# Side-chain replacements in a nanobody against a DUF1871 protein

## The starting design

The starting design was a 118-residue nanobody (VHH), modelled against a largely helical surface of a DUF1871 domain-containing protein from Staphylococcus massiliensis.

Target sequence: MNNNDLNIELYKLIANWNPMNFDDPTLGDAEVYEVMDQVHQLGEPDKIAHEIQNIYQFSFETTIPYERCKAIADQAVALKSSCKVN

Starting nanobody: QVQLQESGGGLVQAGGSLRLSCAASGSTDSILIMGWYRQAPGKEREFVAAIFSSGFTNYADSVKGRFTISRDNAKNTVYLQMNSLKPEDTAVYYCAVPLSGSDGTIYWGQGTQVTVSS

Co-folded model of the target and the binder:
């Protein structure tokens, strides 16, 4: 999977998660793209999960439970790992 | 730790403009989000605008089209250009930066007063 394909799949994963339950999911696109940046910059799902909490708390004053953020972070890291020869 | 210093507030007539600045210093590695909140007398603090490390921005509905947030990453500084100001924009404006690696803890500046006269 190349980087363009990875970014498409990351966007689908995180946008479909839609933790704020927006009727129009594009209302959360800024936060989705910021989460994607954190997945690219960070390697550890625990760290990614905390930053997801920060992103949504700042924009929407909503603390998403850590375990929900961890589940999406684990899936994102798994997608990222599919782009490596191992 | 991060220290935040706001500037640029003041008194302005309705329809006027102001530009707020907030400089971050200290442990500024990997500042993810920089933004602005405001609090009018007798009201709860409310979100105004944010700019993310991705370059994306988010605005409260009440300021869309009138306010523009930007950042200078080299200076760790966020700006809020406020145009077409209204009396209801009168508030103390606070710079805000979430603490990286935490569960939503936000660092706040001291605030800068913006007063819009009718």
């Amino acid at each position: 999977m190349n980087n363009n394909d990875l970014n498409i799949e990351l966007y689908k994963l995180i946008a479909n998660w839609n933790p704020m339950n927006f009727d129009d999911p594009t209302l959360g696109d800024a936060e989705v793209y910021e989460v994607m940046d954190q997945v690219h910059q960070l390697g550890e799902p625990d760290k990614i999960a905390h930053e997801i909490q920060n992103i949504y708390q700042f924009s929407f004053e909503t603390t998403i439970p850590y375990e929900r953020c961890k589940a999406i972070a684990d899936q994102a890291v798994a997608l990222k790992s599919s782009c490596k020869v191992n | 730790q991060v220290q935040l210093q706001e500037s640029g507030g003041g008194l302005v007539q309705a329809g006027g403009s102001l530009r707020l600045s907030c400089a971050a210093s200290g442990s500024t590695d990997s500042i993810l989000i920089m933004g602005w909140y405001r609090q009018a007398p007798g009201k709860e603090r409310e979100f105004v605008a944010a700019i993310f490390s991705s370059g994306f921005t988010n605005y409260a509905d009440s300021v869309k089209g009138r306010f523009t947030i930007s950042r200078d990453n080299a200076k760790n500084t966020v700006y809020l250009q406020m145009n077409s100001l209204k009396p209801e924009d009168t508030a103390v404006y606070y710079c805000a930066v979430p603490l990286s690696g935490s569960d939503g803890t936000i660092y706040w500046g001291q605030g800068t007063q913006v007063t819009v006269s009718s």

Numbering runs sequentially along each chain. Every structure here, and every gain, loss or tie, is a computational estimate rather than a measurement.

The nanobody's Ile33, Tyr37, Phe47, Ala50, Ala96, Pro98 and Ile106 surrounded target Phe58. In CDR2, Phe52 lay against target Ala30, Glu31 and Glu34, while Ser53 and Ser54 hydrogen-bonded to that same Glu34. CDR3 met target Glu51 and Asn54, mostly through its backbone.

Each step was compared with the reference, the best design up to that point.

## Step 1: Leu99→Phe and Gly101→Ile

As a result of Leu99→Phe and Gly101→Ile, predicted affinity decreased. The original residues had made backbone hydrogen bonds to target Asn54 and Glu51, respectively. The variant could not be placed reliably, perhaps because bulkier side chains disturbed the loop. The reference stood.

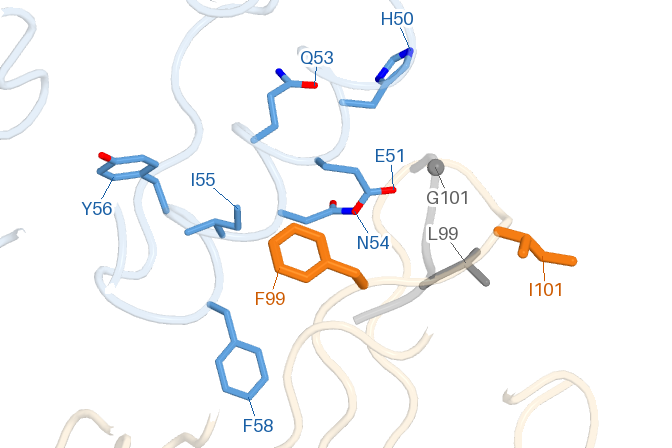
Leu99→Phe and Gly101→Ile, overlaid on the earlier pose near target Glu51 and Asn54, with old side chains gray, new ones orange and target residues blue. Each close-up shows one of several predicted models, with close polar atoms joined by dashes; the text follows the consensus of the predictions, so the two can differ.

## Step 2: Leu32→Arg and Ile33→Thr

Leu32→Arg with Ile33→Thr was expected to improve binding greatly. Leu32 had rested against target Glu34, Gln38, Glu51 and Ile55, mostly polar neighbours. Arg32 kept the Gln38 contact, formed salt bridges with Glu34 and Asp37, and hydrogen-bonded to Gln41. A positive charge plausibly suited this acidic patch, although the replacements were not tested separately.

Thr33 still touched target Phe58 but no longer Ile55. Elsewhere, binder Phe47 gained contacts with target Ser59 and Glu61, while binder Ser53 and Ser54 lost their hydrogen bonds to target Glu34. This variant became the reference.

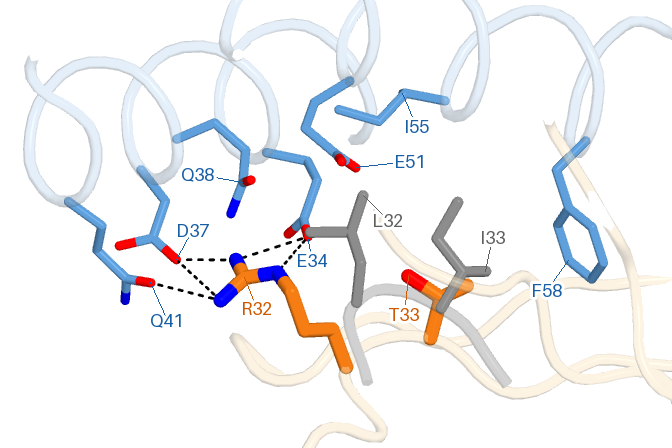
Leu32→Arg and Ile33→Thr beside target Glu34, Asp37, Gln38, Gln41 and Phe58.

## Step 3: Ser30→Asn and Ser54→Leu

Under Ser30→Asn and Ser54→Leu, interaction with the target was predicted to be favoured. Position 30 made no lasting contact in either form. Ser54 had been idle too, but Leu54 lay against target Asp37, and binder Ser53 recovered a hydrogen bond to target Glu34. The added contacts may explain the gain, and both replacements were carried forward.

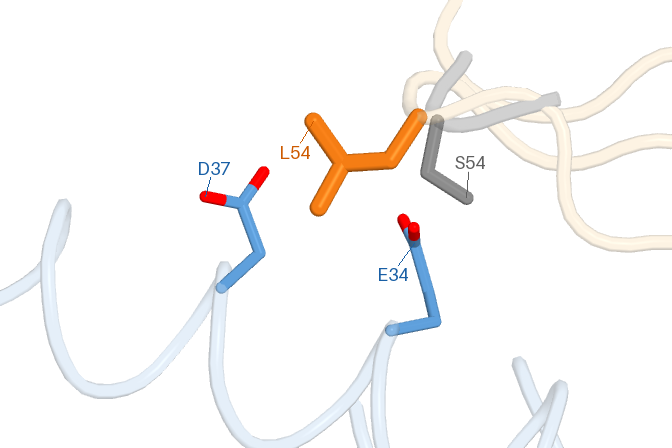
Ser54→Leu near target Glu34 and Asp37.

## Step 4: Ala96→Ile and Ser102→Thr

With Ala96→Ile and Ser102→Thr, computed affinity fell sharply. Ala96 had touched target Phe58, and the backbone of Ser102 had bonded to target Asn54. No dependable pose emerged, possibly because isoleucine crowded the ring. Both were discarded.

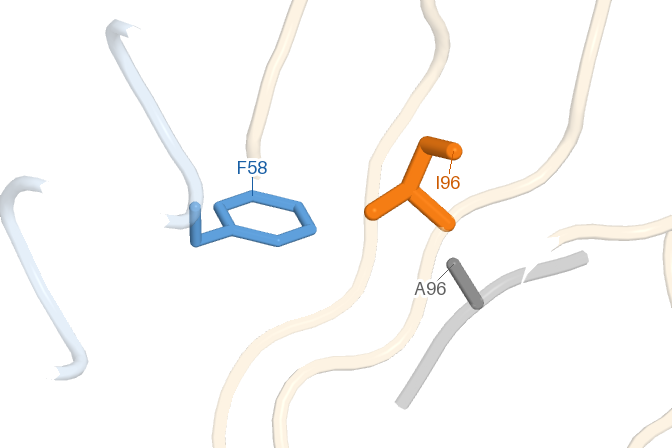
Ala96→Ile beside target Phe58.

## Step 5: Ser102→Leu and Asp103→Asn

Ser102→Leu with Asp103→Asn was expected to leave binding about as it was. Leu102 exchanged a backbone hydrogen bond with target Asn54 for packing against target His50, perhaps an even trade. Asp103 had only grazed that asparagine, and Asn103 made no steady contact. The reference was unchanged.

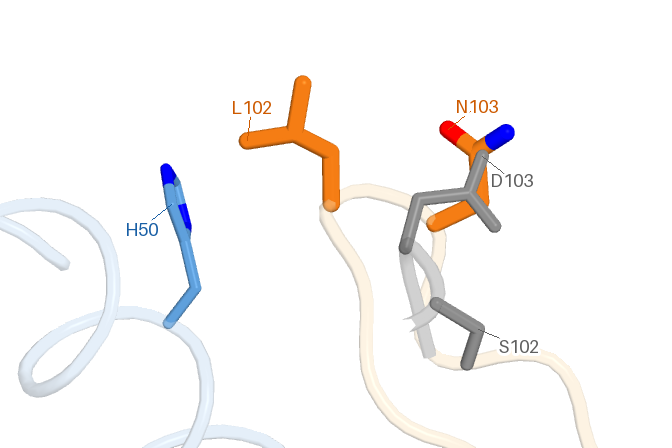
Ser102→Leu and Asp103→Asn near target His50, with the old binder overlaid on the new pose.

## Step 6: Leu54→Asp and Pro98→Lys

Under Leu54→Asp and Pro98→Lys, the modelled interaction was strongly disfavoured. Leu54 had touched target Asp37, and Pro98 target Phe58. The variant's placement was uncertain, but aspartate might have repelled Asp37, and lysine might have fitted poorly beside the ring. Neither was kept.

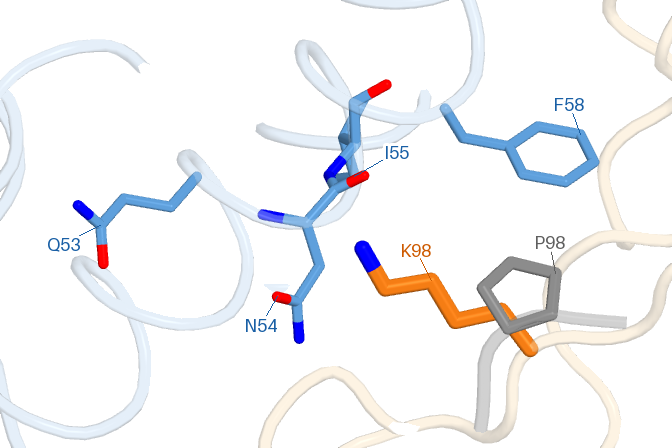
Pro98→Lys, overlaid on the earlier pose near target Asn54, Ile55 and Phe58.

## Step 7: Arg32→Lys and Asp103→Thr

Following Arg32→Lys and Asp103→Thr, predicted affinity dropped steeply. Lys32 kept the salt bridge to target Asp37 but lost arginine's contacts with Glu34, Gln38 and Gln41. Thr103 added hydrogen bonds to target His50 and Gln53, and binder Ser100 gained one to target Glu51, yet the pair was rejected. Arginine's broad guanidinium group can engage several partners at once, which may have mattered beyond its charge.

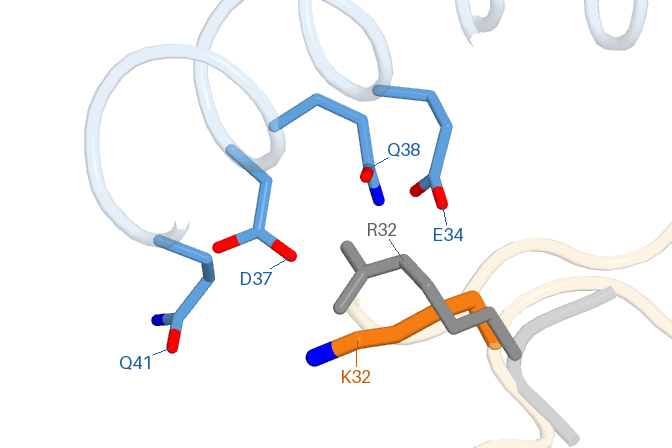
Arg32→Lys among target Glu34, Asp37, Gln38 and Gln41.

## Step 8: Phe52→Arg and Ser100→Gly

Phe52→Arg with Ser100→Gly was expected to weaken binding greatly. Phe52 had covered target Ala30, Glu31 and Glu34, whereas Ser100 had merely brushed target Glu51. No reliable pose was found, and the reference stood. Despite the nearby acids, this spot may have needed a flat ring against the helix.

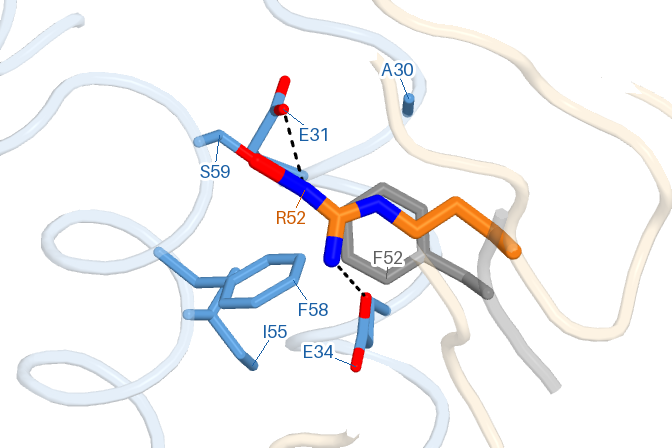
Phe52→Arg near target Ala30, Glu31 and Glu34.

## Step 9: Met34→Tyr and Pro98→Phe

Under Met34→Tyr and Pro98→Phe, the predicted interaction was heavily disfavoured. Pro98 had packed against target Phe58, which Met34 scarcely reached. The variant had no trustworthy pose and was dropped. As with lysine earlier, a larger residue at position 98 may have spoiled the pocket or the loop's shape.

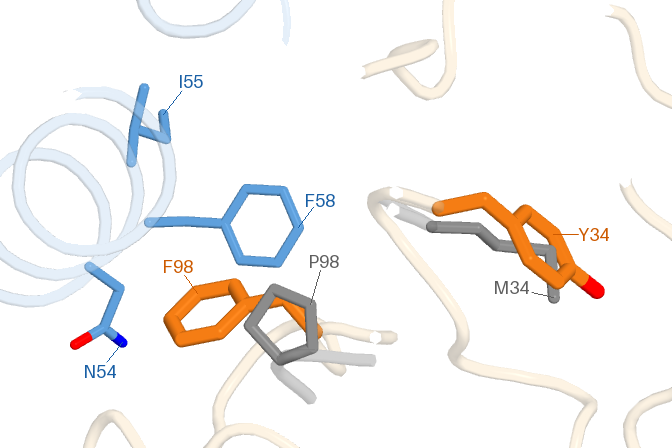
Met34→Tyr and Pro98→Phe near target Asn54, Ile55 and Phe58.

## Step 10: Met34→Ile and Ser100→Asn

As a result of Met34→Ile and Ser100→Asn, modelled affinity decreased greatly. Ile34 lost methionine's faint contact with target Phe58, while Asn100 touched target Glu51 more fully than serine had. These small changes did not explain the loss. Neither replacement was retained.

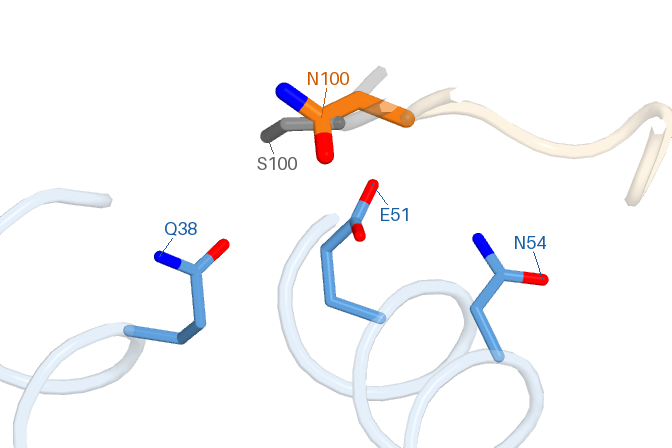
Ser100→Asn near target Gln38, Glu51 and Asn54.

## Step 11: Leu54→Tyr and Phe56→Trp

Leu54→Tyr with Phe56→Trp was expected to weaken binding substantially. Tyr54 kept leucine's packing against target Asp37 and added a hydrogen bond to it. Trp56 retained target Ala30 and Tyr33 and also reached Asp29. However, binder Asn58 stopped packing against target Glu31, so the larger rings may have shifted CDR2. Despite its new contacts, the variant was set aside.

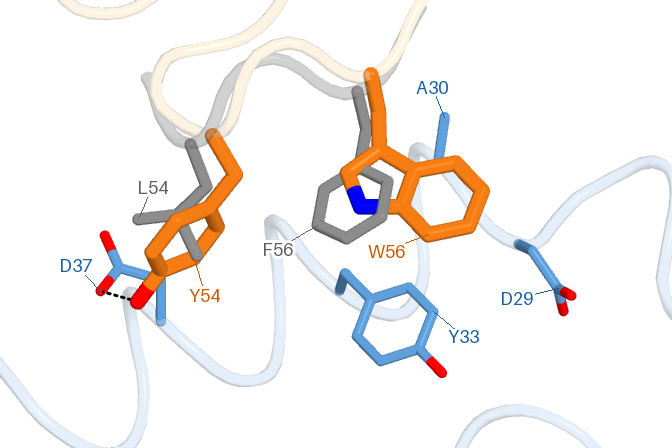
Leu54→Tyr and Phe56→Trp beside target Asp29, Ala30, Tyr33 and Asp37.

## Step 12: Ser53→Arg and Ser102→Pro

Under Ser53→Arg and Ser102→Pro, the computed interaction was favoured. Arg53 traded serine's hydrogen bond with target Glu34 for a salt bridge with Asp37. Pro102 gave up the backbone bond to target Asn54 and rested against His50. Leucine had made a similar exchange in step 5 without a net gain, which hinted that the arginine helped, though proline could also have stiffened the loop. This became the reference.

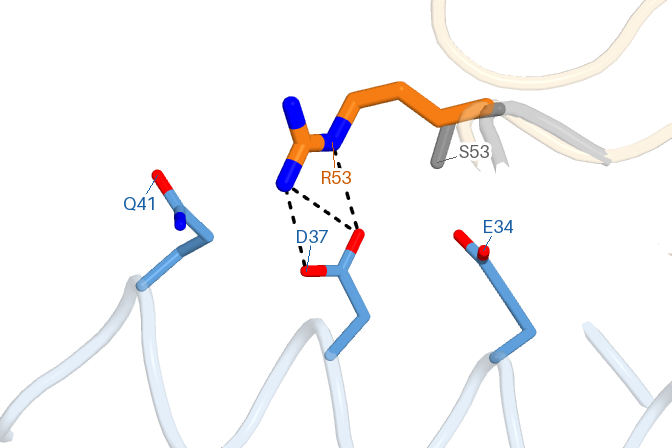
Ser53→Arg near target Glu34, Asp37 and Gln41.

## Step 13: Ala50→Gly and Arg53→Thr

With Ala50→Gly and Arg53→Thr, predicted affinity fell sharply. Gly50, lacking alanine's methyl group, hardly reached target Phe58, and Thr53 lost the salt bridge to target Asp37. Either loss could have outweighed the new contact between binder Phe52 and target Ile55. The reference stood.

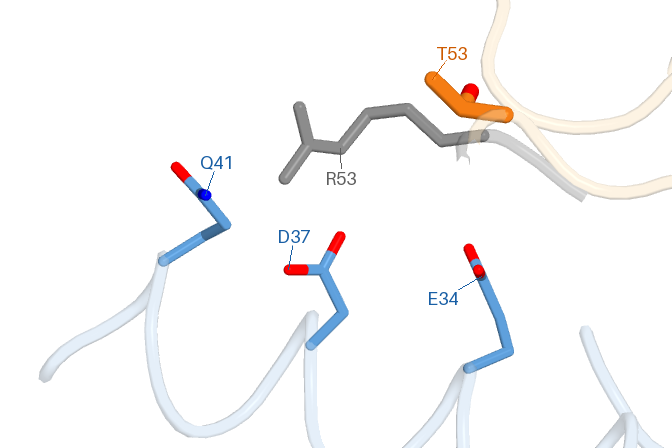
Arg53→Thr near target Glu34, Asp37 and Gln41.

## Step 14: Arg32→Tyr and Ala96→Met

Arg32→Tyr with Ala96→Met was expected to weaken binding greatly. Tyrosine could not reproduce the salt bridges to target Glu34 and Asp37, and methionine, like isoleucine before it, may have been too large beside target Phe58. The pose was unresolved, and both were discarded.

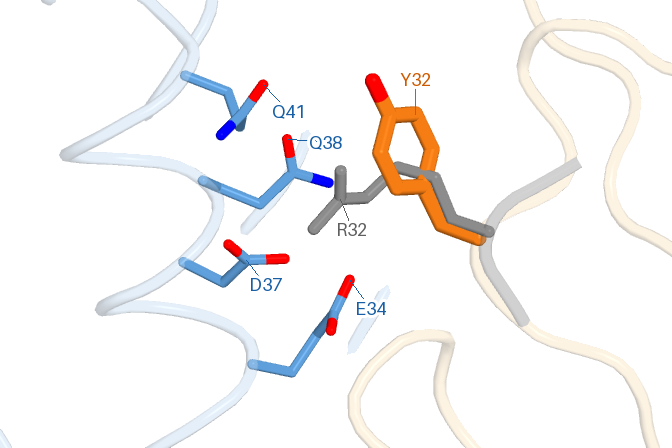
Arg32→Tyr, overlaid on the earlier pose near target Glu34, Asp37 and Gln38.

## Step 15: Arg32→Tyr and Asn58→Phe

Under Arg32→Tyr and Asn58→Phe, the modelled interaction was strongly disfavoured. Besides losing the charge at position 32, the binder lost the amide with which Asn58 had hydrogen-bonded to target Glu31. No convincing pose emerged, and the share due to each replacement remained unknown. Neither was kept.

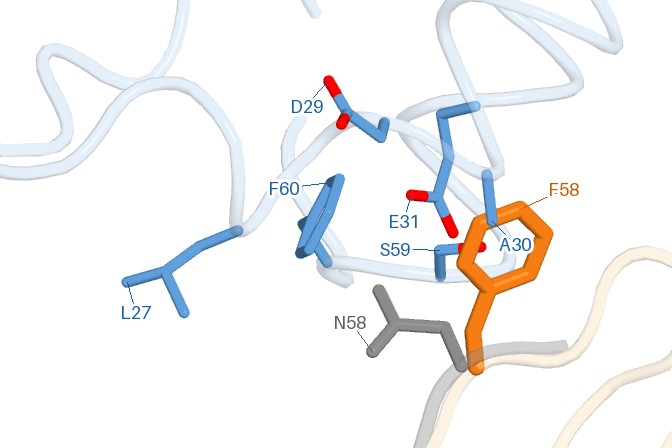
Asn58→Phe, overlaid on the earlier pose near target Leu27, Ala30 and Glu31.

## Step 16: Leu54→Asp and Ser100→Lys

Following Leu54→Asp and Ser100→Lys, computed affinity dropped steeply. Leu54 had lain against target Asp37, while Ser100 had only skimmed target Glu51 and Asn54. The variant could not be placed with confidence and was rejected. Asp54 had now failed with different partners, consistent with repulsion from target Asp37.

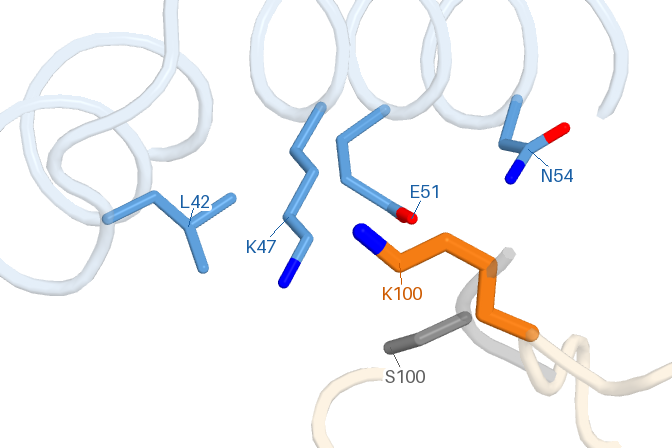
Ser100→Lys, overlaid on the earlier pose near target Lys47, Glu51 and Asn54.

## The resulting design

The best design came from step 12 and carried Ser30→Asn, Leu32→Arg, Ile33→Thr, Ser53→Arg, Ser54→Leu and Ser102→Pro. It had a confidently modelled interface and was predicted to bind far better than the start.

Final nanobody: QVQLQESGGGLVQAGGSLRLSCAASGSTDNIRTMGWYRQAPGKEREFVAAIFRLGFTNYADSVKGRFTISRDNAKNTVYLQMNSLKPEDTAVYYCAVPLSGPDGTIYWGQGTQVTVSS

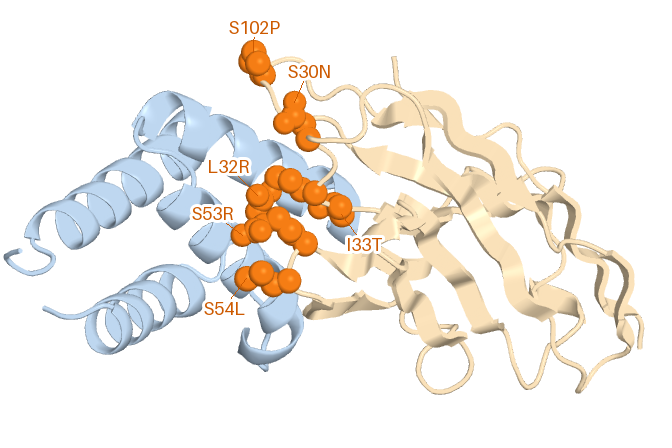
The final complex, with the target pale blue, the binder pale orange and side chains that differ from the start as orange spheres.

## What the target wants from a binder

Because replacements came in pairs, preferences at single positions remained inferences.

The predictions favoured arginines at binder positions 32 and 53, facing the acidic patch of target Glu34 and Asp37, with leucine at 54 alongside. They also favoured preserving the pocket around target Phe58, with Tyr37, Phe47 and Ile106 joined by compact Thr33, Ala50, Ala96 and Pro98. Binder Phe52 and Phe56 supplied flat rings near target Ala30, and binder Asn58 offered a hydrogen bond to target Glu31. In CDR3, Gly101 bonded through its backbone to target Glu51 and Asn54, while Pro102 met His50.

The predictions argued against lysine or tyrosine at binder position 32, an acid at 54, extra bulk at 96 or 98, and replacing Met34 or Phe52. They favoured matching charge and size to each patch over simply adding contacts.